Biochemist: The target is an ABC transporter ATP-binding protein from Pseudomonadota, possibly just one domain: ALRVQMRLELIKLHKQLNATMIYVTHDQTEAMTMADRIVVLNHGEVEQIGSPLELYRTPRNRFVAGFIGSPKMNFLDVRVLRKHEAGVTIELPGGASLDVPCNGDAIEPDQKLVLGVRPEHLSESANSDTDSALAGEVMVIEHLGSETLLHVRLADERVIQVKGSGESAAMEGQPIKPGFSKRHVHLFRQDGMALERKQPVADAMRVN

The starting design is a 67-residue minibinder: GLILVIEANSRSPRNIVVLAVDEEDQEAAEELASKGKFDLPATPDSTDDEIIEQVVEKIRRGRAEAR

The predicted pose of the binder on its target:
Amino acid sequence: ALRVQMRLELIKLHKQLNATMIYVTHDQTEAMTMADRIVVLNHGEVEQIGSPLELYRTPRNRFVAGFIGSPKMNFLDVRVLRKHEAGVTIELPGGASLDVPCNGDAIEPDQKLVLGVRPEHLSESANSDTDSALAGEVMVIEHLGSETLLHVRLADERVIQVKGSGESAAMEGQPIKPGFSKRHVHLFRQDGMALERKQPVADAMRVN
Amino acid sequence: GLILVIEANSRSPRNIVVLAVDEEDQEAAEELASKGKFDLPATPDSTDDEIIEQVVEKIRRGRAEAR
Repeated sequence: ALRVQMRLELIKLHKQLNATMIYVTHDQTEAMTMADRIVVLNHGEVEQIGSPLELYRTPRNRFVAGFIGSPKMNFLDVRVLRKHEAGVTIELPGGASLDVPCNGDAIEPDQKLVLGVRPEHLSESANSDTDSALAGEVMVIEHLGSETLLHVRLADERVIQVKGSGESAAMEGQPIKPGFSKRHVHLFRQDGMALERKQPVADAMRVN
Repeated sequence: GLILVIEANSRSPRNIVVLAVDEEDQEAAEELASKGKFDLPATPDSTDDEIIEQVVEKIRRGRAEAR
């Protein structure tokens, strides 16, 4: 509470001054709410510089992806089944496959990658945006009022976090299949570097 | 957290830049500042990018010296 008031006062002061202000913090919430630009350092080395939204949407590597955003991005070990012109096909925990639009030029079949998906991009059940799902069991439920945070154990024993509605009817022990869109999938190499993401070329092109 | 304010000659909007660091880097930066060792060569004509580079270098050097 007191730190929130201090953040607001800093922003007000900045508006009064013609100055560059540098704020050094280990608190990613402060970084996300205050900054025009964020510099993410890891042991003194710059991992990425960008706007809060850029770092959130396009983290350069797994370190940035895990640091930016709350709750932390879910990371899963996945295997490449094949590569193709539009990206790669991966095998998810539980055996389902998913085509992920990305630059797969340097990727080989059977290569291990890390899949990232944010808790807020997982839904408790399939909807019109769902491209795939992660079958699991609800372990813990945090009721937060306007939303619910589900902790779901997957087939590989990993526990992921899923944001649900504040009116969620989920129960501990319940089987669940959180859904997600491939447009929200991040892929990282084992060394942590992100694969370049691609968007399907079907947005406005069909109109023309 | 450590706050650095560098006034500019330009009337152009200037940025709030946040350096997101771990707790050890934050403590090291704050200690340098408390001892008056967080001096930067920045001037009112320095760009945000130049200021950022200077701050990052100061933190990196401070880490190396603390070892």

Where does it sit?

Structural biologist: Its two strands pair with the target's strands around T20 to T25 and R37 to L41, and a helix covers target I22, V39 and V46. All structures and binding effects here are computed, with no experimental measurement behind them.

Biochemist: Take L to V at position 4, R to D at position 14 and I to L at position 51. Binder L4 and I51 rest on target I22, and binder R14 touches target H14 and A19. How would this mutant fare?

Structural biologist: Likely worse than the start, which remains the current lead. Binder L51 hardly reaches target T20 or I22, and D14 loses the backbone hydrogen bond to target H14. No single mutation can be blamed.

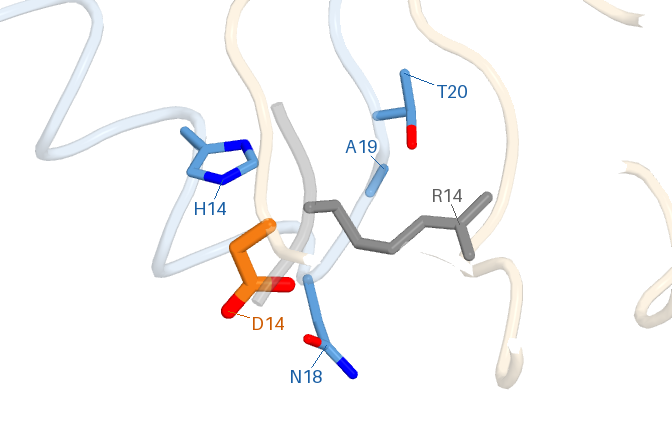
R to D at position 14 near target H14 and A19, with the old side chain gray, the new orange and target residues blue. These views use one predicted model apiece and draw its polar contacts as dashes; a bond that most other predictions lack is treated as absent in the text.

Biochemist: Does binding rise with R to D at position 14 alone, replacing the arginine beside target H14 and A19?

Structural biologist: No, predicted binding stays flat. The aspartate forms a salt bridge with target R37, perhaps offsetting hydrogen bonds lost at target N18.

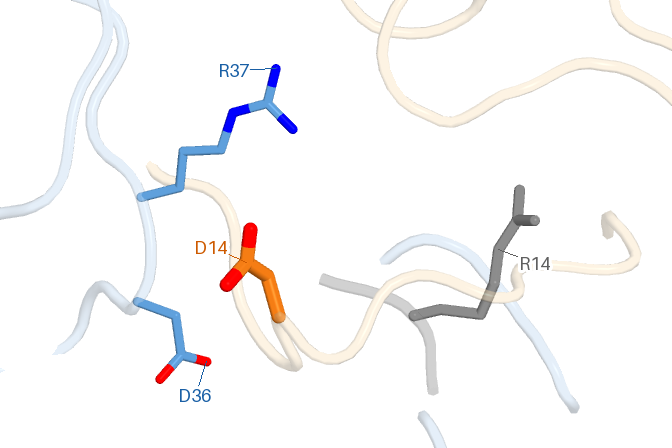
R to D at position 14 beside target D36 and R37, with the old binder laid onto the new pose.

Biochemist: Binder V18 nestles against target Y23, A31 and A35. Does V to F at position 18 weaken binding?

Structural biologist: Yes, it is predicted to bind more weakly. The ring also reaches target L10, T25, E30 and M34, but may crowd a space suited to valine. More contact need not mean a better fit.

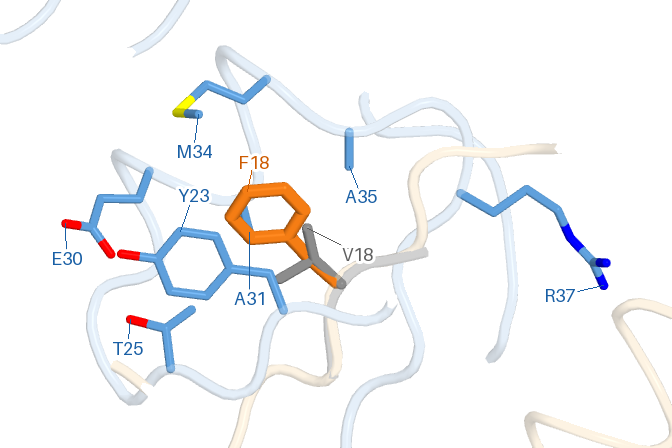
V to F at position 18 among target Y23, A31, M34 and A35.

Biochemist: Binder V17 pairs with the backbone of target M21 and Y23 and touches I22. What does V to E at position 17 do?

Structural biologist: It sharply erodes predicted binding. The pose shifts, putting the glutamate against target Y23, A31 and A35. A salt bridge to target R7 probably cannot repay the cost of placing charge in that nonpolar pocket.

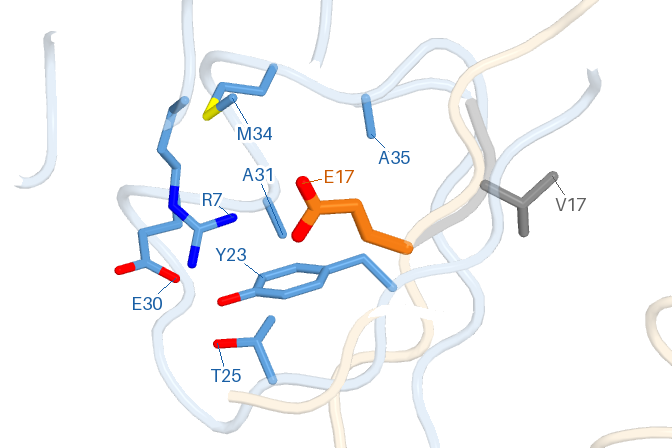
V to E at position 17 with target R7, Y23, A31 and A35.

Biochemist: Binder V21 pairs with target T25 and contacts V24 and L41. Is the mutant with V to A at position 21 a poorer binder?

Structural biologist: Yes, poorer in the prediction. Alanine keeps the pairing but loses target V24, apparently giving up packing with little in return.

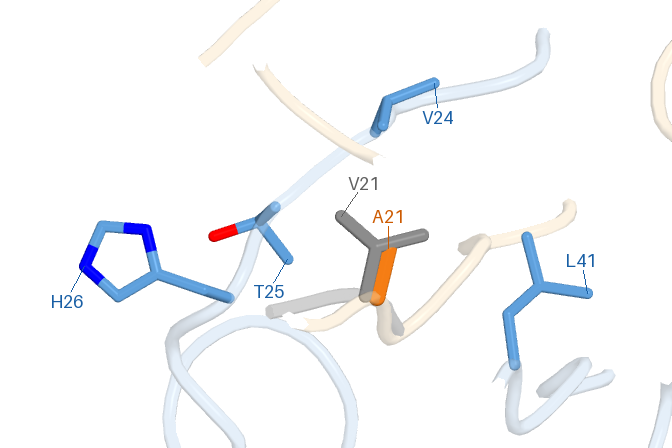
V to A at position 21 near target V24, T25 and L41.

Biochemist: Binder L19 pairs with target Y23 and T25 and lies against V24 and V39. How would L to W at position 19 compare?

Structural biologist: Likely on par with the current lead, so it is not kept. The pose shifts, and tryptophan pairs with target V39 and L41 while touching Q28, F67 and I68. The new packing may simply balance the old.

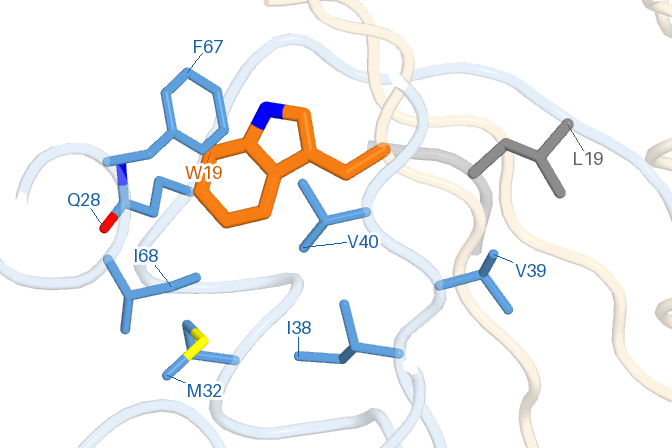
L to W at position 19 near target Q28, F67 and I68.

Biochemist: Binder R14 hydrogen-bonds through its backbone to target H14 and touches A19. Does binding rise after R to L at position 14?

Structural biologist: No, it is predicted to fall steeply. Leucine keeps that bond and touches target T20, but binder A8 and S10 lose their bonds to target N18. Since aspartate is tolerated, this loop position may prefer a polar residue.

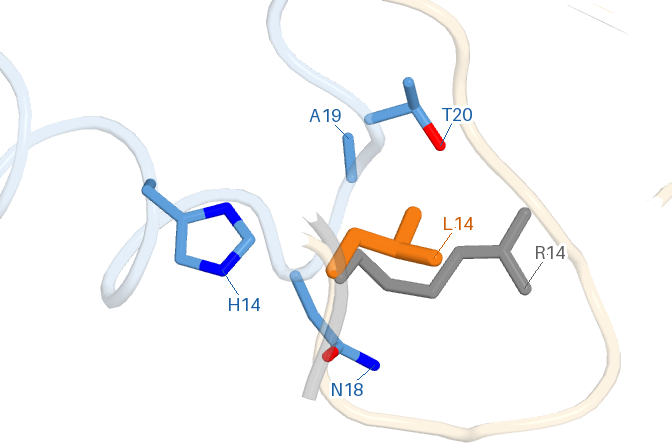
R to L at position 14 near target H14, N18, A19 and T20.

Biochemist: Binder I6 pairs with the backbone of target T20. Does I to L at position 6 make a weaker binder?

Structural biologist: Yes, a weaker one is expected. The pairing survives, but binder L4 and V17 lose contact with target I22. Isoleucine, branched close to the backbone, may support the strand better.

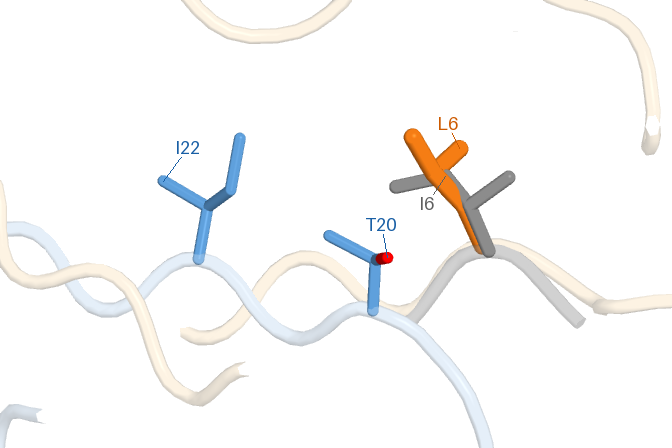
I to L at position 6 beside target T20 and I22.

Biochemist: Consider L to G at position 19, A to Q at position 20 and I to R at position 59. Binder L19 and A20 pair with the two target strands, and I59 grazes target L41. What happens?

Structural biologist: Predicted binding drops drastically, and no reliable pose emerges. Glycine could loosen the strand and glutamine could crowd it, but the three effects cannot be separated.

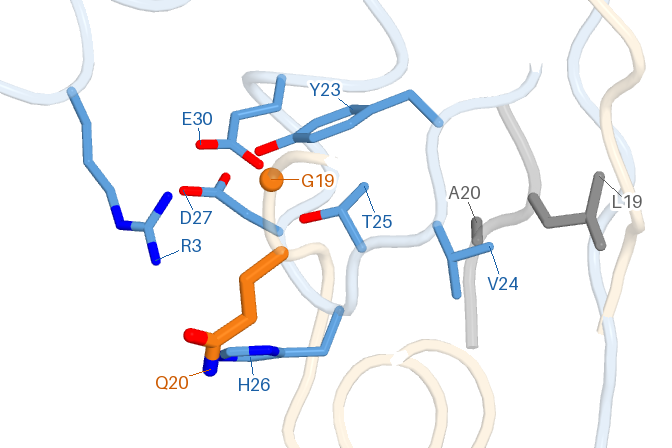
A to Q at position 20 and L to G at position 19 near target Y23 to D27, with the mutant laid onto the earlier pose.

Biochemist: Binder I52, in the covering helix, sits on target V39. Is I to F at position 52 poorer than the current lead?

Structural biologist: Yes, far poorer as modelled. The ring adds target I49, but binder L4 loses target I22 and binder A8 loses target N18. Its bulk may disturb how the helix and strands sit together.

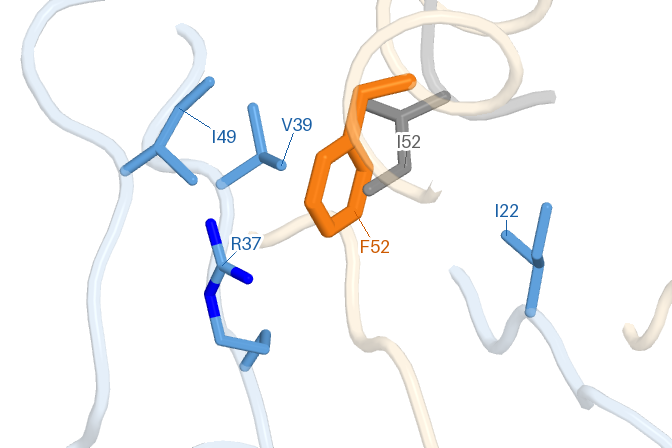
I to F at position 52 near target V39 and I49.

Biochemist: How about V to L at position 17, D to Y at position 48 and D to E at position 49? Binder V17 touches target I22, D48 hydrogen-bonds to target T20, and D49 forms a salt bridge with target R37.

Structural biologist: Likely far worse than the current lead. The placement is too uncertain to read contacts from, so the cause stays open.

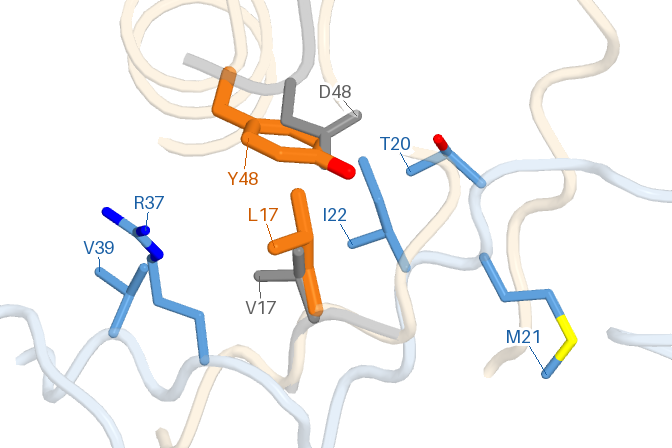
V to L at position 17 and D to Y at position 48 near target T20, I22 and R37.

Biochemist: Binder L2 touches target V24, I16 touches target I11 and H14, and E23 touches target H26. Does binding rise with L to F at position 2, I to Y at position 16 and E to L at position 23?

Structural biologist: No, the prediction falls a long way, with no dependable pose. Tyrosine might be too large against the target's helix, though it is not tested alone.

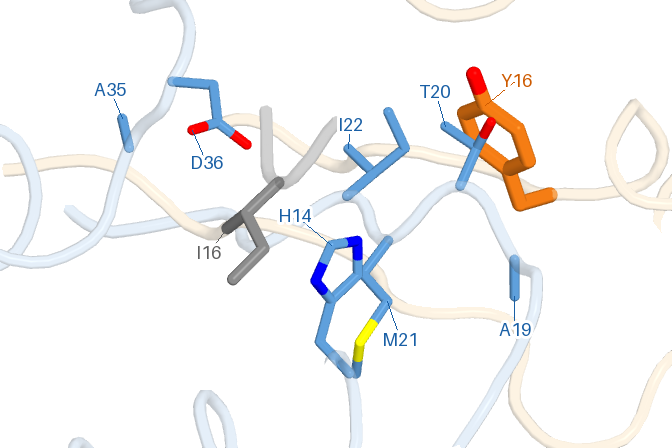
I to Y at position 16 near target H14, A35 and D36, with the mutant laid onto the earlier pose.

Biochemist: Binder S10 bonds to target N18, V17 touches target I22, and I52 touches target V39. Do S to N at position 10, V to K at position 17 and I to D at position 52 weaken binding?

Structural biologist: Yes, it is predicted to be much weaker, without a trustworthy pose. Putting two charges into nonpolar packing is a plausible cause.

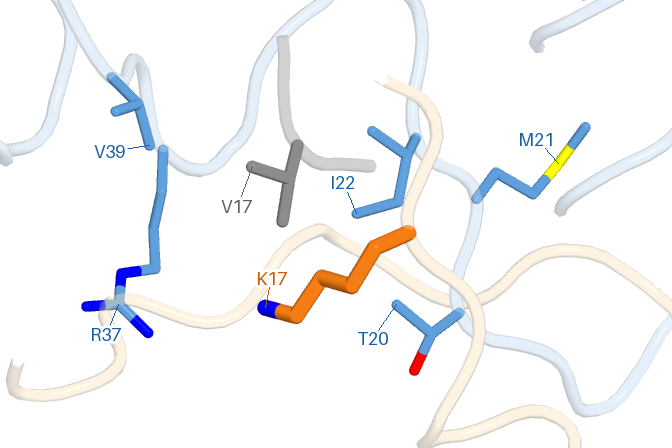
V to K at position 17 near target I22 and V39, with the mutant laid onto the earlier pose.

Biochemist: What is the effect of L to D at position 4, I to V at position 6 and D to N at position 25? Binder L4, I6 and D25 meet target I22, T20 and G44, respectively.

Structural biologist: Together they erode predicted binding. Binder N25 adds a hydrogen bond to target L41, but binder L2 loses target V24. Aspartate against the greasy target I22 is one suspect.

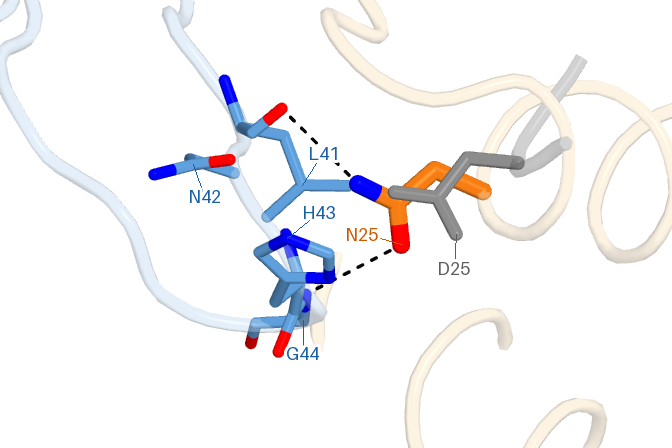
D to N at position 25 beside target L41 and G44.

Biochemist: Back to binder V21, which touches target V24 and L41. Is V to S at position 21 a poorer binder?

Structural biologist: No, it is predicted to be better, and becomes the current lead. The pose shifts, with the binder's second strand sliding by one residue. Serine hydrogen-bonds to target L41 and N42 and touches F63 and F67. Alanine does not help, so the hydroxyl probably matters more than small size.

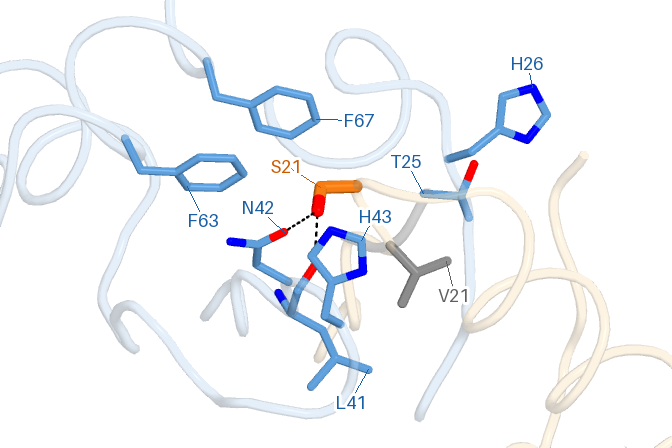
V to S at position 21 near target L41, N42, F63 and F67.

Biochemist: On that background, take P to K at position 13, R to D at position 14 and N to I at position 15. Binder P13 touches target H14, N18 and A19, R14 pairs with target M21, and N15 hydrogen-bonds to target I11, H14 and M34. How would it fare?

Structural biologist: Likely better, and all three carry into the current lead. Binder I15 settles against target H14, Y23 and A35, plausibly suiting that largely nonpolar patch, while K13 hydrogen-bonds to target H14, N18 and T20. Binder D14 sits near the like charge of target D36, so not every mutation necessarily helps.

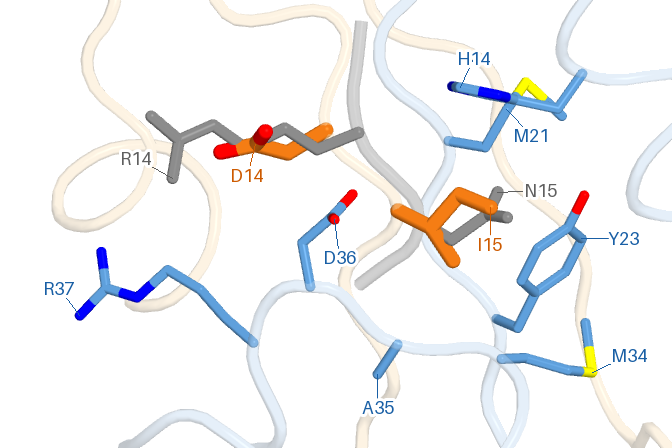
N to I at position 15 and R to D at position 14 near target H14, Y23, A35 and D36.

Biochemist: Binder L2 and I15 now touch target Y23, and I3 touches target T25. Does binding rise after L to Y at position 2, I to V at position 3 and I to V at position 15?

Structural biologist: No, it is expected to fall, so the current lead stands. Binder V15 trades target Y23 for M21, and binder L4 loses target V24. The shorter side chains may fit less snugly, though none is isolated.

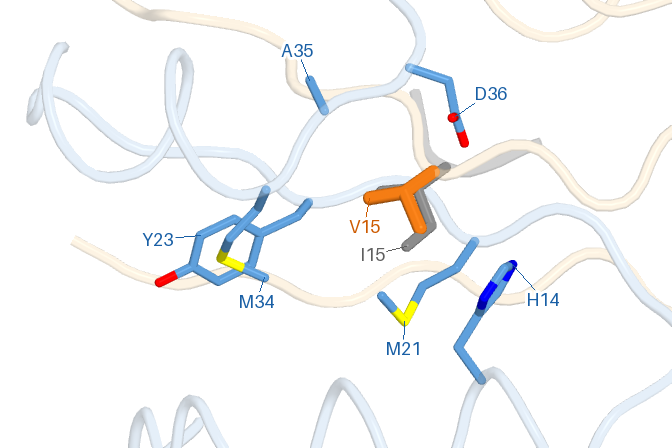
I to V at position 15 near target H14, M21, Y23 and A35.

Biochemist: Binder N9 has no lasting target contact. Does N to Q at position 9 weaken binding?

Structural biologist: Not weaker, just equivalent in the prediction, and it is not kept. Glutamine makes no stable contact either, although binder S10 and S12 lose hydrogen bonds to target T20.

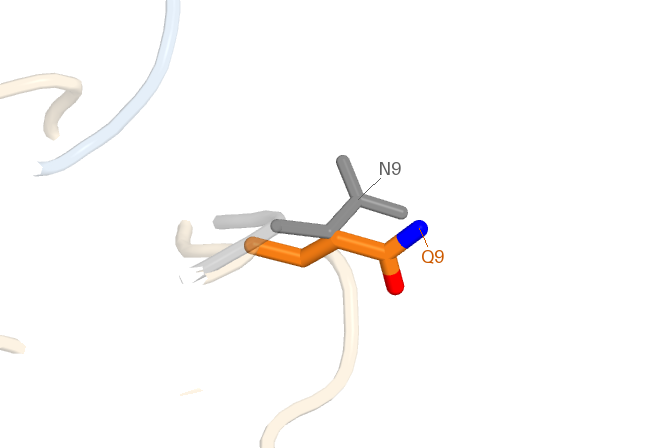
N to Q at position 9, with no target residue close enough to draw.

Biochemist: Which design is best overall?

Structural biologist: The one carrying K13, D14, I15 and S21, predicted to bind far better than the start, with a confidently modelled interface: GLILVIEANSRSKDIIVVLASDEEDQEAAEELASKGKFDLPATPDSTDDEIIEQVVEKIRRGRAEAR

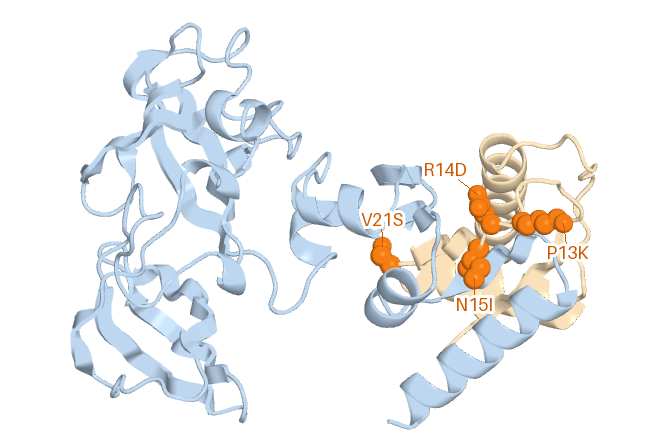
The final complex, with the target pale blue, the binder pale orange and side chains that differ from the start as orange spheres.

Biochemist: So what does this target want?

Structural biologist: The predictions favor backbone pairing along both target strands, supported by medium-sized nonpolar side chains. In the final pose, binder I15 and V17 meet target Y23 and A35, I6 and I16 cover target I22, and V18 and I52 cover target V39. They also favor polar residues at the edges: binder S21 by target N42, K13 by target N18 and D49 by target R37. They disfavor phenylalanine at binder positions 18 and 52, charge at 17, leucine at 6 and 14, and alanine at 21, although those mutations are all judged before the strand slides.